Mutating an antibody Fv against a Catenulispora DUF7489 domain-containing protein

The target, a DUF7489 domain-containing protein from Catenulispora: MFSLRRSHRNEAWEGMVVDKKRGMTDGSSMYFYLKVRVSDGSTKRVRVHRDLWKTLEDGDTVVKAAGAEPVKK

The starting Fv, numbered sequentially along each chain: VH: QVQLKESGPGLVAPSQSLSITCTVSGLSGGIYIDNWVRQPPGKGLEWLGMIYKNGNTSYNSTLKSRLSISKDNSKSQIFLKMNSLQTIDDARYYCVREYFLLNLLVYWGQGTLVTVSA VL: QAVVTQESALTTSPGETVTLTCRSSTGAVKTGHFANWVQEKPDHLFTGLIGARGRRVPGVPARFSGSLIGDKAALTITGAQTEDEAIYFCALFYDNLWVFGGGTKLTVL

The predicted pose of the binder on its target:
């Protein structure tokens, strides 16, 4: 049901949530994303599953291993 | 336990370049980001830029064209270079270690005074 | 570039509670601005106090607390001490840039 963008699947990173957004497609499906300050100096907009999104607050740490979904640290 | 010490030239002639070295000692754990900050005489603090552990940098937008931050991880040193100094660049220059997971500017050096001779 | 604004000076007395504020020209200060509070004492002694989400540096006295109040970040000193007389700077984070406020001189009489 939920999936990461193909270009981001094999990335690994650790970051801090700066902002949370959610939206709706034309078909009324919800999508959920995070704005993340990454420890390498990049900023990422990451689409995540609703369950993870609901557990996070701004300022929380998120870790992504290569080939895995992001998790709350 | 982390200590930072800045070493700079003291006096710089107008239009010349400034080079300052920050040497970090003590145990260094966690994910950190090293920042440069200055304080002109009698004024507040101005953030200059930062360097991440992997070498990625970010700079104050108004000073960006004159700044370069680099580092040597094997010597635990962070470097600031600023070109085209004028008397408005008179300040005490600080290196500051930020801890990423806290988003906190924790350890400050004692700073080095730089004066652009008129 | 954003401008960060603080009170220029405040006066309090030992034992009183005082609150310093930090305002952003871009709008309300949010958690993602990672509000920082830094203390300057003579001679050029800077110490980090409070980071994002009000996180206190270990060893900083518990009387220092950070919060968001209305549209501003706030540093509250509950039961001010004479040694708290200092200049306090806030810093806000905007898209990989830090911006300092002008600093608040706190006098404790």
């Amino acid at each position: 049901m939920f999936s990461l963008r193909r270009s981001h699947r094999n990335e690994a990173w650790e970051g801090m949530v700066v902002d949370k957004k959610r939206g709706m497609t034309d078909g009324s499906s919800m999508y959920f994303y995070l704005k993340v300050r990454v420890s390498d100096g990049s900023t990422k907009r990451v689409r995540v599953h609703r369950d993870l999104w609901k557990t996070l607050e701004d300022g929380d740490t998120v870790v992504k291993a290569a080939g895995a979904e992001p998790v709350k640290k | 336990q982390v200590q930072l010490k800045e070493s700079g030239p003291g006096l710089v002639a107008p239009s010349q370049s400034l080079s300052i070295t920050c040497t970090v000692s003590g145990l260094s754990g966690g994910i950190y980001i090293d920042n440069w900050v200055r304080q002109p005489p009698g004024k507040g603090l101005e953030w200059l830029g930062m360097i991440y552990k992997n070498g990625n940098t970010s700079y104050n937008s108004t000073l960006k064209s004159r700044l370069s931050i680099s580092k040597d991880n094997s010597k635990s040193q962070i470097f600031l270079k600023m070109n085209s100094l004028q008397t408005i660049d008179d300040a005490r220059y600080y290196c500051v270690r930020e801890y990423f997971l806290l988003n906190l500017l924790v350890y400050w050096g004692q700073g080095t005074l730089v004066t652009v001779s008129a | 570039q954003a401008v960060v604004t603080q009170e220029s000076a405040l006066t309090t007395s030992p034992g009183e509670t005082v609150t310093l504020t930090c305002r952003s020209s871009t709008g309300a200060v949010k958690t993602g601005h990672f509000a920082n509070w830094v203390q300057e004492k003579p001679d050029h002694l800077f110490t980090g106090l409070i980071g994002a989400r009000g996180r206190r540096v270990p060893g900083v006295p518990a009387r220092f607390s950070g919060s968001l109040i209305g549209d501003k970040a706030a540093l509250t000193i509950t039961g001010a001490q004479t040694e708290d007389e200092a200049i306090y700077f806030c810093a806000l984070f905007y898209d990989n840039l830090w911006v300092f406020g002008g600093g608040t001189k706190l006098t404790v009489l």

All structures and binding effects here were predicted from computer models, not measured.

Bottom line on VH I31W+F100L: much poorer predicted binding than the starting template. VH Ile31 in CDR-H1 had rested against target Ser39, while VH Phe100 in CDR-H3 had covered target Gly15, Met16 and Arg37 through Ser39. The mutant could not be placed reliably, leaving it unclear whether the added bulk or the lost ring mattered more.

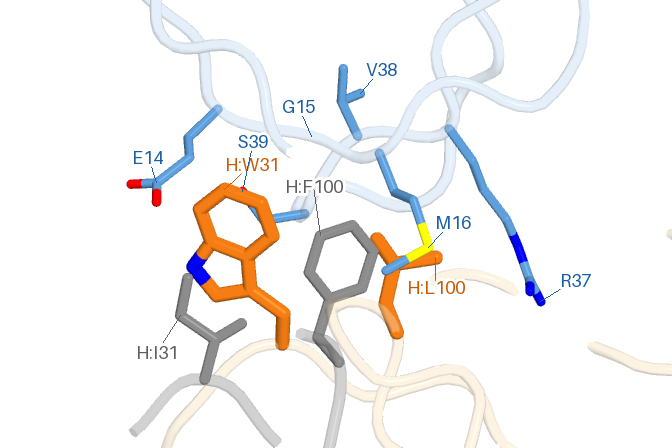
VH I31W+F100L near target Met16, Arg37 and Ser39, with old side chains gray, new ones orange and target residues blue. Each close-up shows one of several predicted models, with close polar atoms joined by dashes; the text counts only contacts that most of the models share.

In the VH Y52F mutant, the predicted interaction was greatly weakened. VH Tyr52 in CDR-H2 had hydrogen-bonded to target Arg37 and lain against Ser39, Asp40 and Gly41. No dependable complex emerged, but since phenylalanine lacks only the hydroxyl, that group probably mattered.

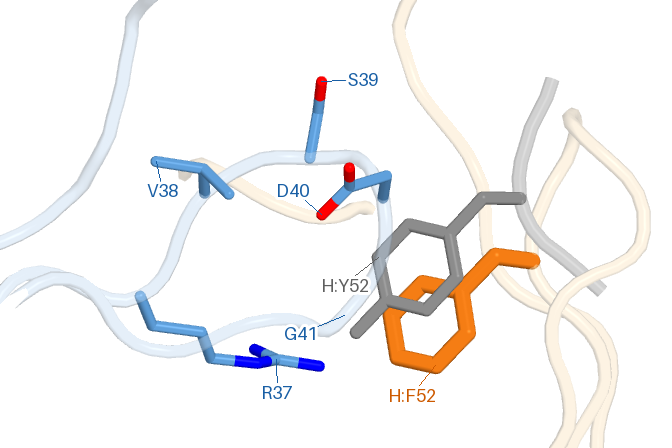
VH Y52F beside target Arg37 through Gly41.

The VH N103W mutant was predicted to bind far less strongly than the template. VH Asn103 in CDR-H3 had touched target Met16 and hydrogen-bonded to Arg37. The mutant's placement was uncertain; tryptophan may have been too large for this spot.

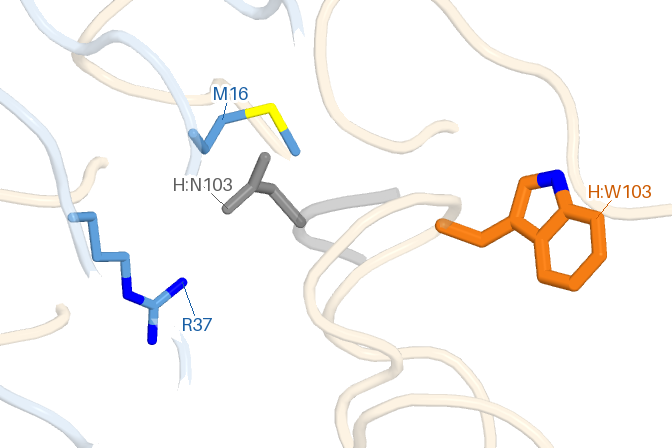
VH N103W, overlaid on the template's pose, with target Met16 and Arg37.

VH I31N+E98D pushed predicted binding downward. VH Asn31 only grazed target Ser39, and in CDR-H3 the salt bridge from VH Glu98 to target Arg37 disappeared. Aspartate keeps the charge but is one carbon shorter, so it probably could not reach. VH Leu101 gained packing on target Glu14, but VH Asn54, VL Phe34 and VL Asp95 lost contacts with target Asp40, Val18 and Lys35, respectively. Neither mutation could be blamed alone.

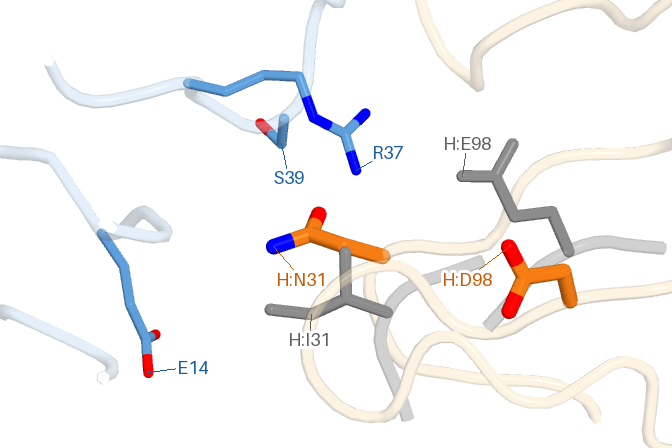
VH I31N+E98D with target Glu14, Arg37 and Ser39.

The modeling suggested that VH Y52T+E98N loosened binding severely, and it offered no trustworthy arrangement of the partners. Both original residues had bonded to target Arg37. Replacing the ring with a short side chain and the acid with a neutral amide plausibly left that arginine poorly held.

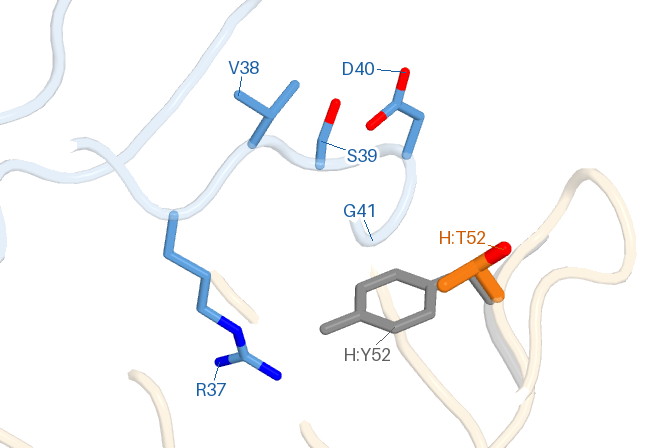
VH Y52T, overlaid on the template's pose, near target Arg37 through Gly41.

Bottom line on VH F100A: much poorer predicted binding, with no reliable model of the complex. A methyl group could hardly cover the surface around target Met16 and Arg37 that phenylalanine had occupied. This single mutation pointed to the ring as an anchor.

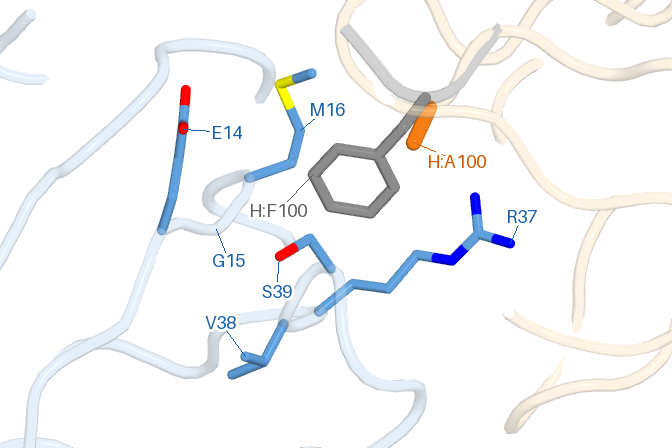
VH F100A, overlaid on the template's pose, near target Gly15, Met16 and Arg37 through Ser39.

In the VH M50R+N103W mutant, the computed interaction was sharply weakened and the binding position unresolved. VH Met50 in CDR-H2 had only brushed target Arg37, and an arginine there might repel it. However, N103W had been very damaging alone, so little could be learned about M50R.

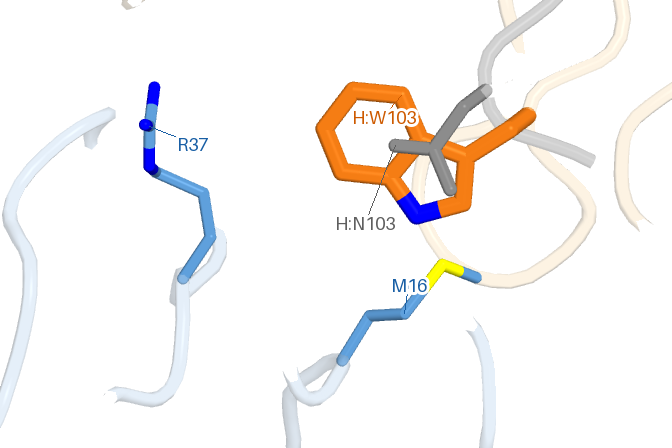
The VH N103W mutation of this pair, with target Met16 and Arg37.

The mutant combining VH N103L with VL R53W+F93Y was predicted to bind far more weakly. VL Arg53 in CDR-L2 had formed salt bridges with target Glu57 and Asp60, which tryptophan cannot do. Leucine likewise could not replace the hydrogen bond from VH Asn103 to target Arg37, a residue that VL Phe93 in CDR-L3 had also touched. With no credible complex to inspect, the effects were inseparable.

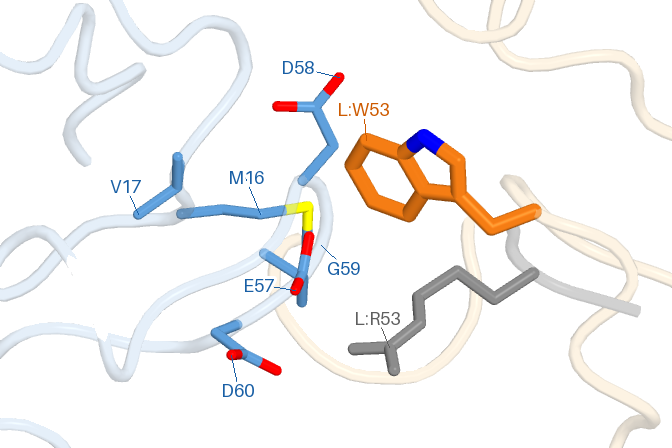
VL R53W near target Glu57 through Asp60.

VL T31K pushed predicted binding upward. VL Thr31 in CDR-L1 had leaned on target Asp58; lysine kept that contact and added a salt bridge to Glu57. Its length and positive charge appeared to suit this acidic loop. The mutant became the template.

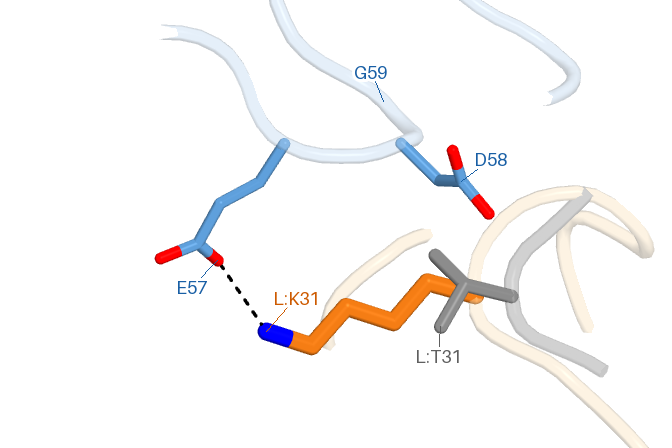
VL T31K beside target Glu57, Asp58 and Gly59.

The modeled complex suggested that VH Y52M loosened binding greatly. Methionine lay against target Asp40, Gly41 and Ser42, without tyrosine's hydrogen bond to Arg37. VH Asn54 and Asn56 lost their bonds to the backbone of target Asp40, and VH Phe100 lost touch with target Gly15. New contacts, including VH Ile33 against target Gly41, evidently did not compensate.

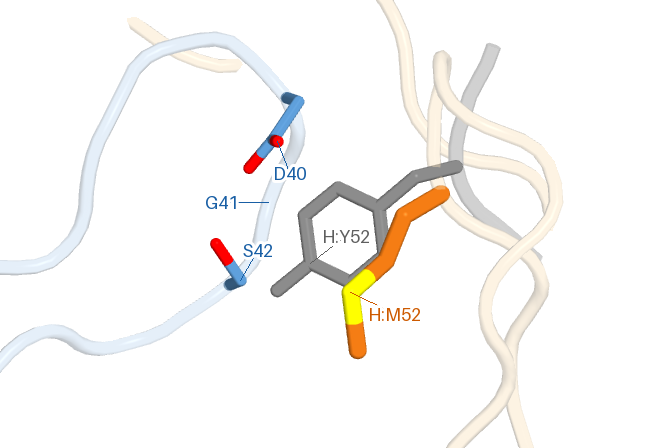
VH Y52M with target Asp40, Gly41 and Ser42, the template overlaid on the mutant's pose.

Bottom line on VH F100W + VL R53K: poorer predicted binding. VH Trp100 kept phenylalanine's contacts and extended to target Glu14 and Thr61. VL Lys53, like the arginine in this template, touched target Gly59 and paired with Asp60. The contacts did not explain the decline; covering more surface was no guarantee of a better fit.

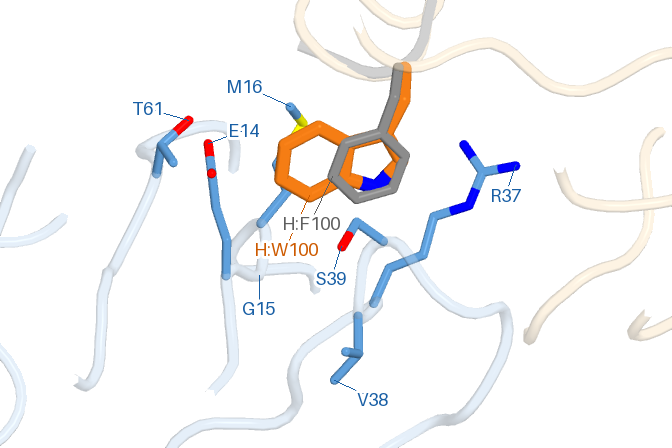
VH F100W with target Glu14 through Met16, Arg37 through Ser39, and Thr61.

In the VH N54S + VL R53K mutant, the predicted interaction was strengthened. In CDR-H2, VH Ser54 preserved asparagine's packing and backbone hydrogen bond at target Asp40. VL Lys53 now formed salt bridges with both target Glu57 and Asp60, and VL Arg55 gained a hydrogen bond to the backbone of target Gly59. Closer engagement of the acidic patch may have helped, although R53K was never tested alone and had just appeared in a poorer mutant. Both mutations entered the template.

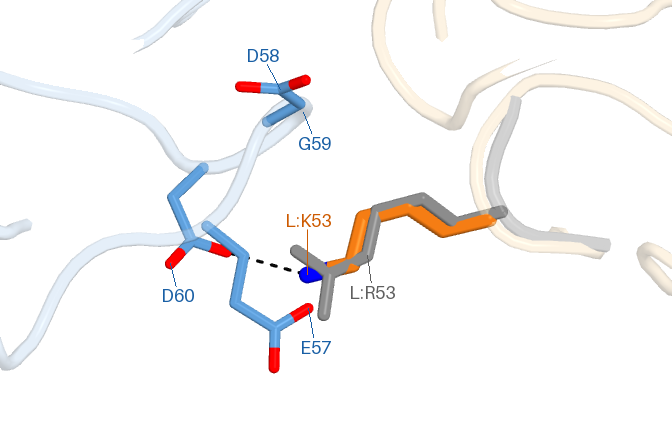
VL R53K beside target Glu57 through Asp60.

The VH L101H+N103G + VL F93L mutant was predicted to bind more strongly than the template. In CDR-H3, VH Leu101 had only skimmed the target, whereas histidine hydrogen-bonded to target Glu14 and Thr61, a sensible match for these polar strand residues. VH Gly103 gave up the bond to target Arg37, but VL Asn96 gained one, and VL Leu93 still rested against that arginine. VL Gly32 also gained a backbone hydrogen bond to target Asp58, and VL Phe34 reached target Gly59. Glycine's tolerance suggested that bulk, more than a lost bond, had troubled earlier mutants at VH position 103. All three mutations were carried forward, their individual contributions unknown.

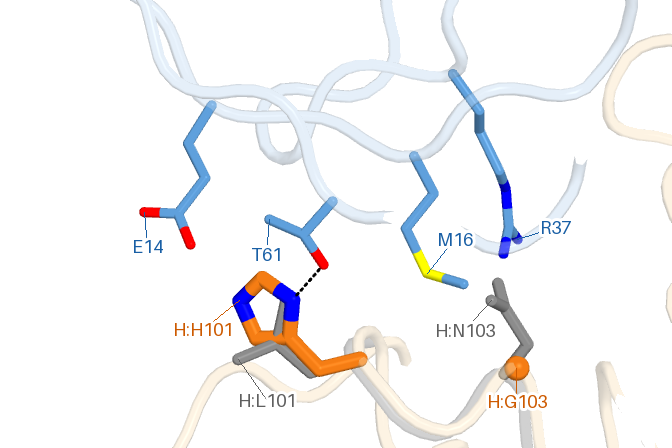
VH L101H+N103G with target Glu14, Met16, Arg37 and Thr61.

VH I33V+Y52P + VL K53R pushed predicted binding downward. In CDR-H1, VH Val33 lost isoleucine's faint contact with target Arg37. VH Pro52 touched only target Asp40, giving up the bond to Arg37. VL Arg53 kept the salt bridge to target Asp60 but not to Glu57, and VL Lys31 lost its packing on that glutamate. Any of these losses could have contributed, though the contacts did not explain why the drop was milder than with other replacements of VH Tyr52.

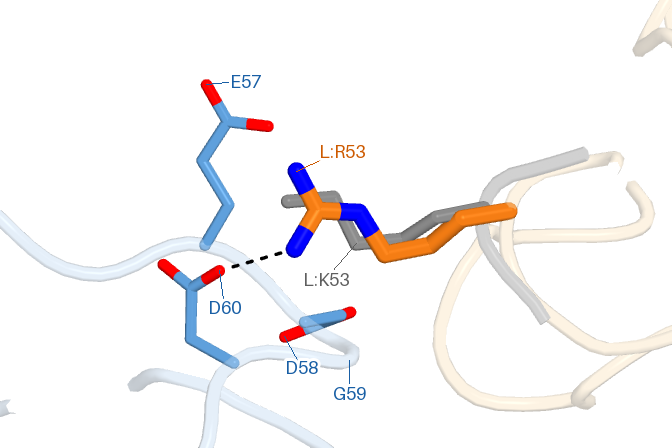
VL K53R beside target Glu57 through Asp60.

The modeled complex suggested that VH N56V + VL F34V+D95A loosened binding greatly. In CDR-H2, VH Val56 touched target Gly41 but lacked asparagine's hydrogen bond to the Asp40 backbone. In CDR-L1, VL Phe34 had covered target Met16, Val18 and Gly59, while valine scarcely reached Met16. In CDR-L3, VL Ala95 lost aspartate's salt bridge to target Lys35. VH Phe100, VH His101 and VL Lys31 also shed contacts, so the damage seemed widely spread, and the template was retained.

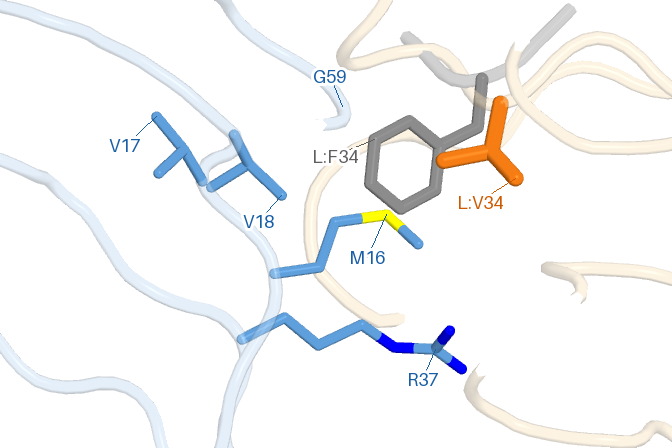
VL F34V near target Met16, Val18 and Gly59.

The best design carried VH N54S+L101H+N103G and VL T31K+R53K+F93L. It was predicted to bind far better than the starting Fv, with a confidently modeled interface.

Its sequence: VH: QVQLKESGPGLVAPSQSLSITCTVSGLSGGIYIDNWVRQPPGKGLEWLGMIYKSGNTSYNSTLKSRLSISKDNSKSQIFLKMNSLQTIDDARYYCVREYFHLGLLVYWGQGTLVTVSA VL: QAVVTQESALTTSPGETVTLTCRSSTGAVKKGHFANWVQEKPDHLFTGLIGAKGRRVPGVPARFSGSLIGDKAALTITGAQTEDEAIYFCALLYDNLWVFGGGTKLTVL

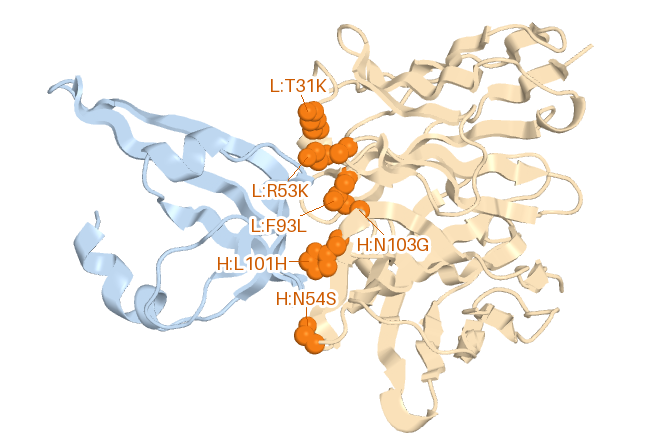
The final complex, with the target pale blue, the Fv pale orange and side chains that differ from the start as orange spheres.

The predictions favored a binder that surrounded target Arg37 with a hydrogen-bonding tyrosine at VH 52, a glutamate long enough to reach it at VH 98, and an asparagine at VL 96. They favored phenylalanine at VH 100 and VL 34 over the strand surface around target Met16, and small polar residues at VH 54 and 56 for the backbone of target Asp40. Charge matching also mattered: the best design set lysines at VL 31 and 53 against the acidic Glu57 to Asp60 stretch of the target, and aspartate at VL 95 against target Lys35. Histidine at VH 101 appeared to suit target Glu14 and Thr61.

The clearest things to avoid, each shown by a single mutation, were replacing VH Tyr52, shrinking VH Phe100 and placing a bulky residue at VH 103. The clearest predicted gain came from VL Lys31 reaching target Glu57. The other preferences rested on modeled contacts and combined mutations, and were less certain.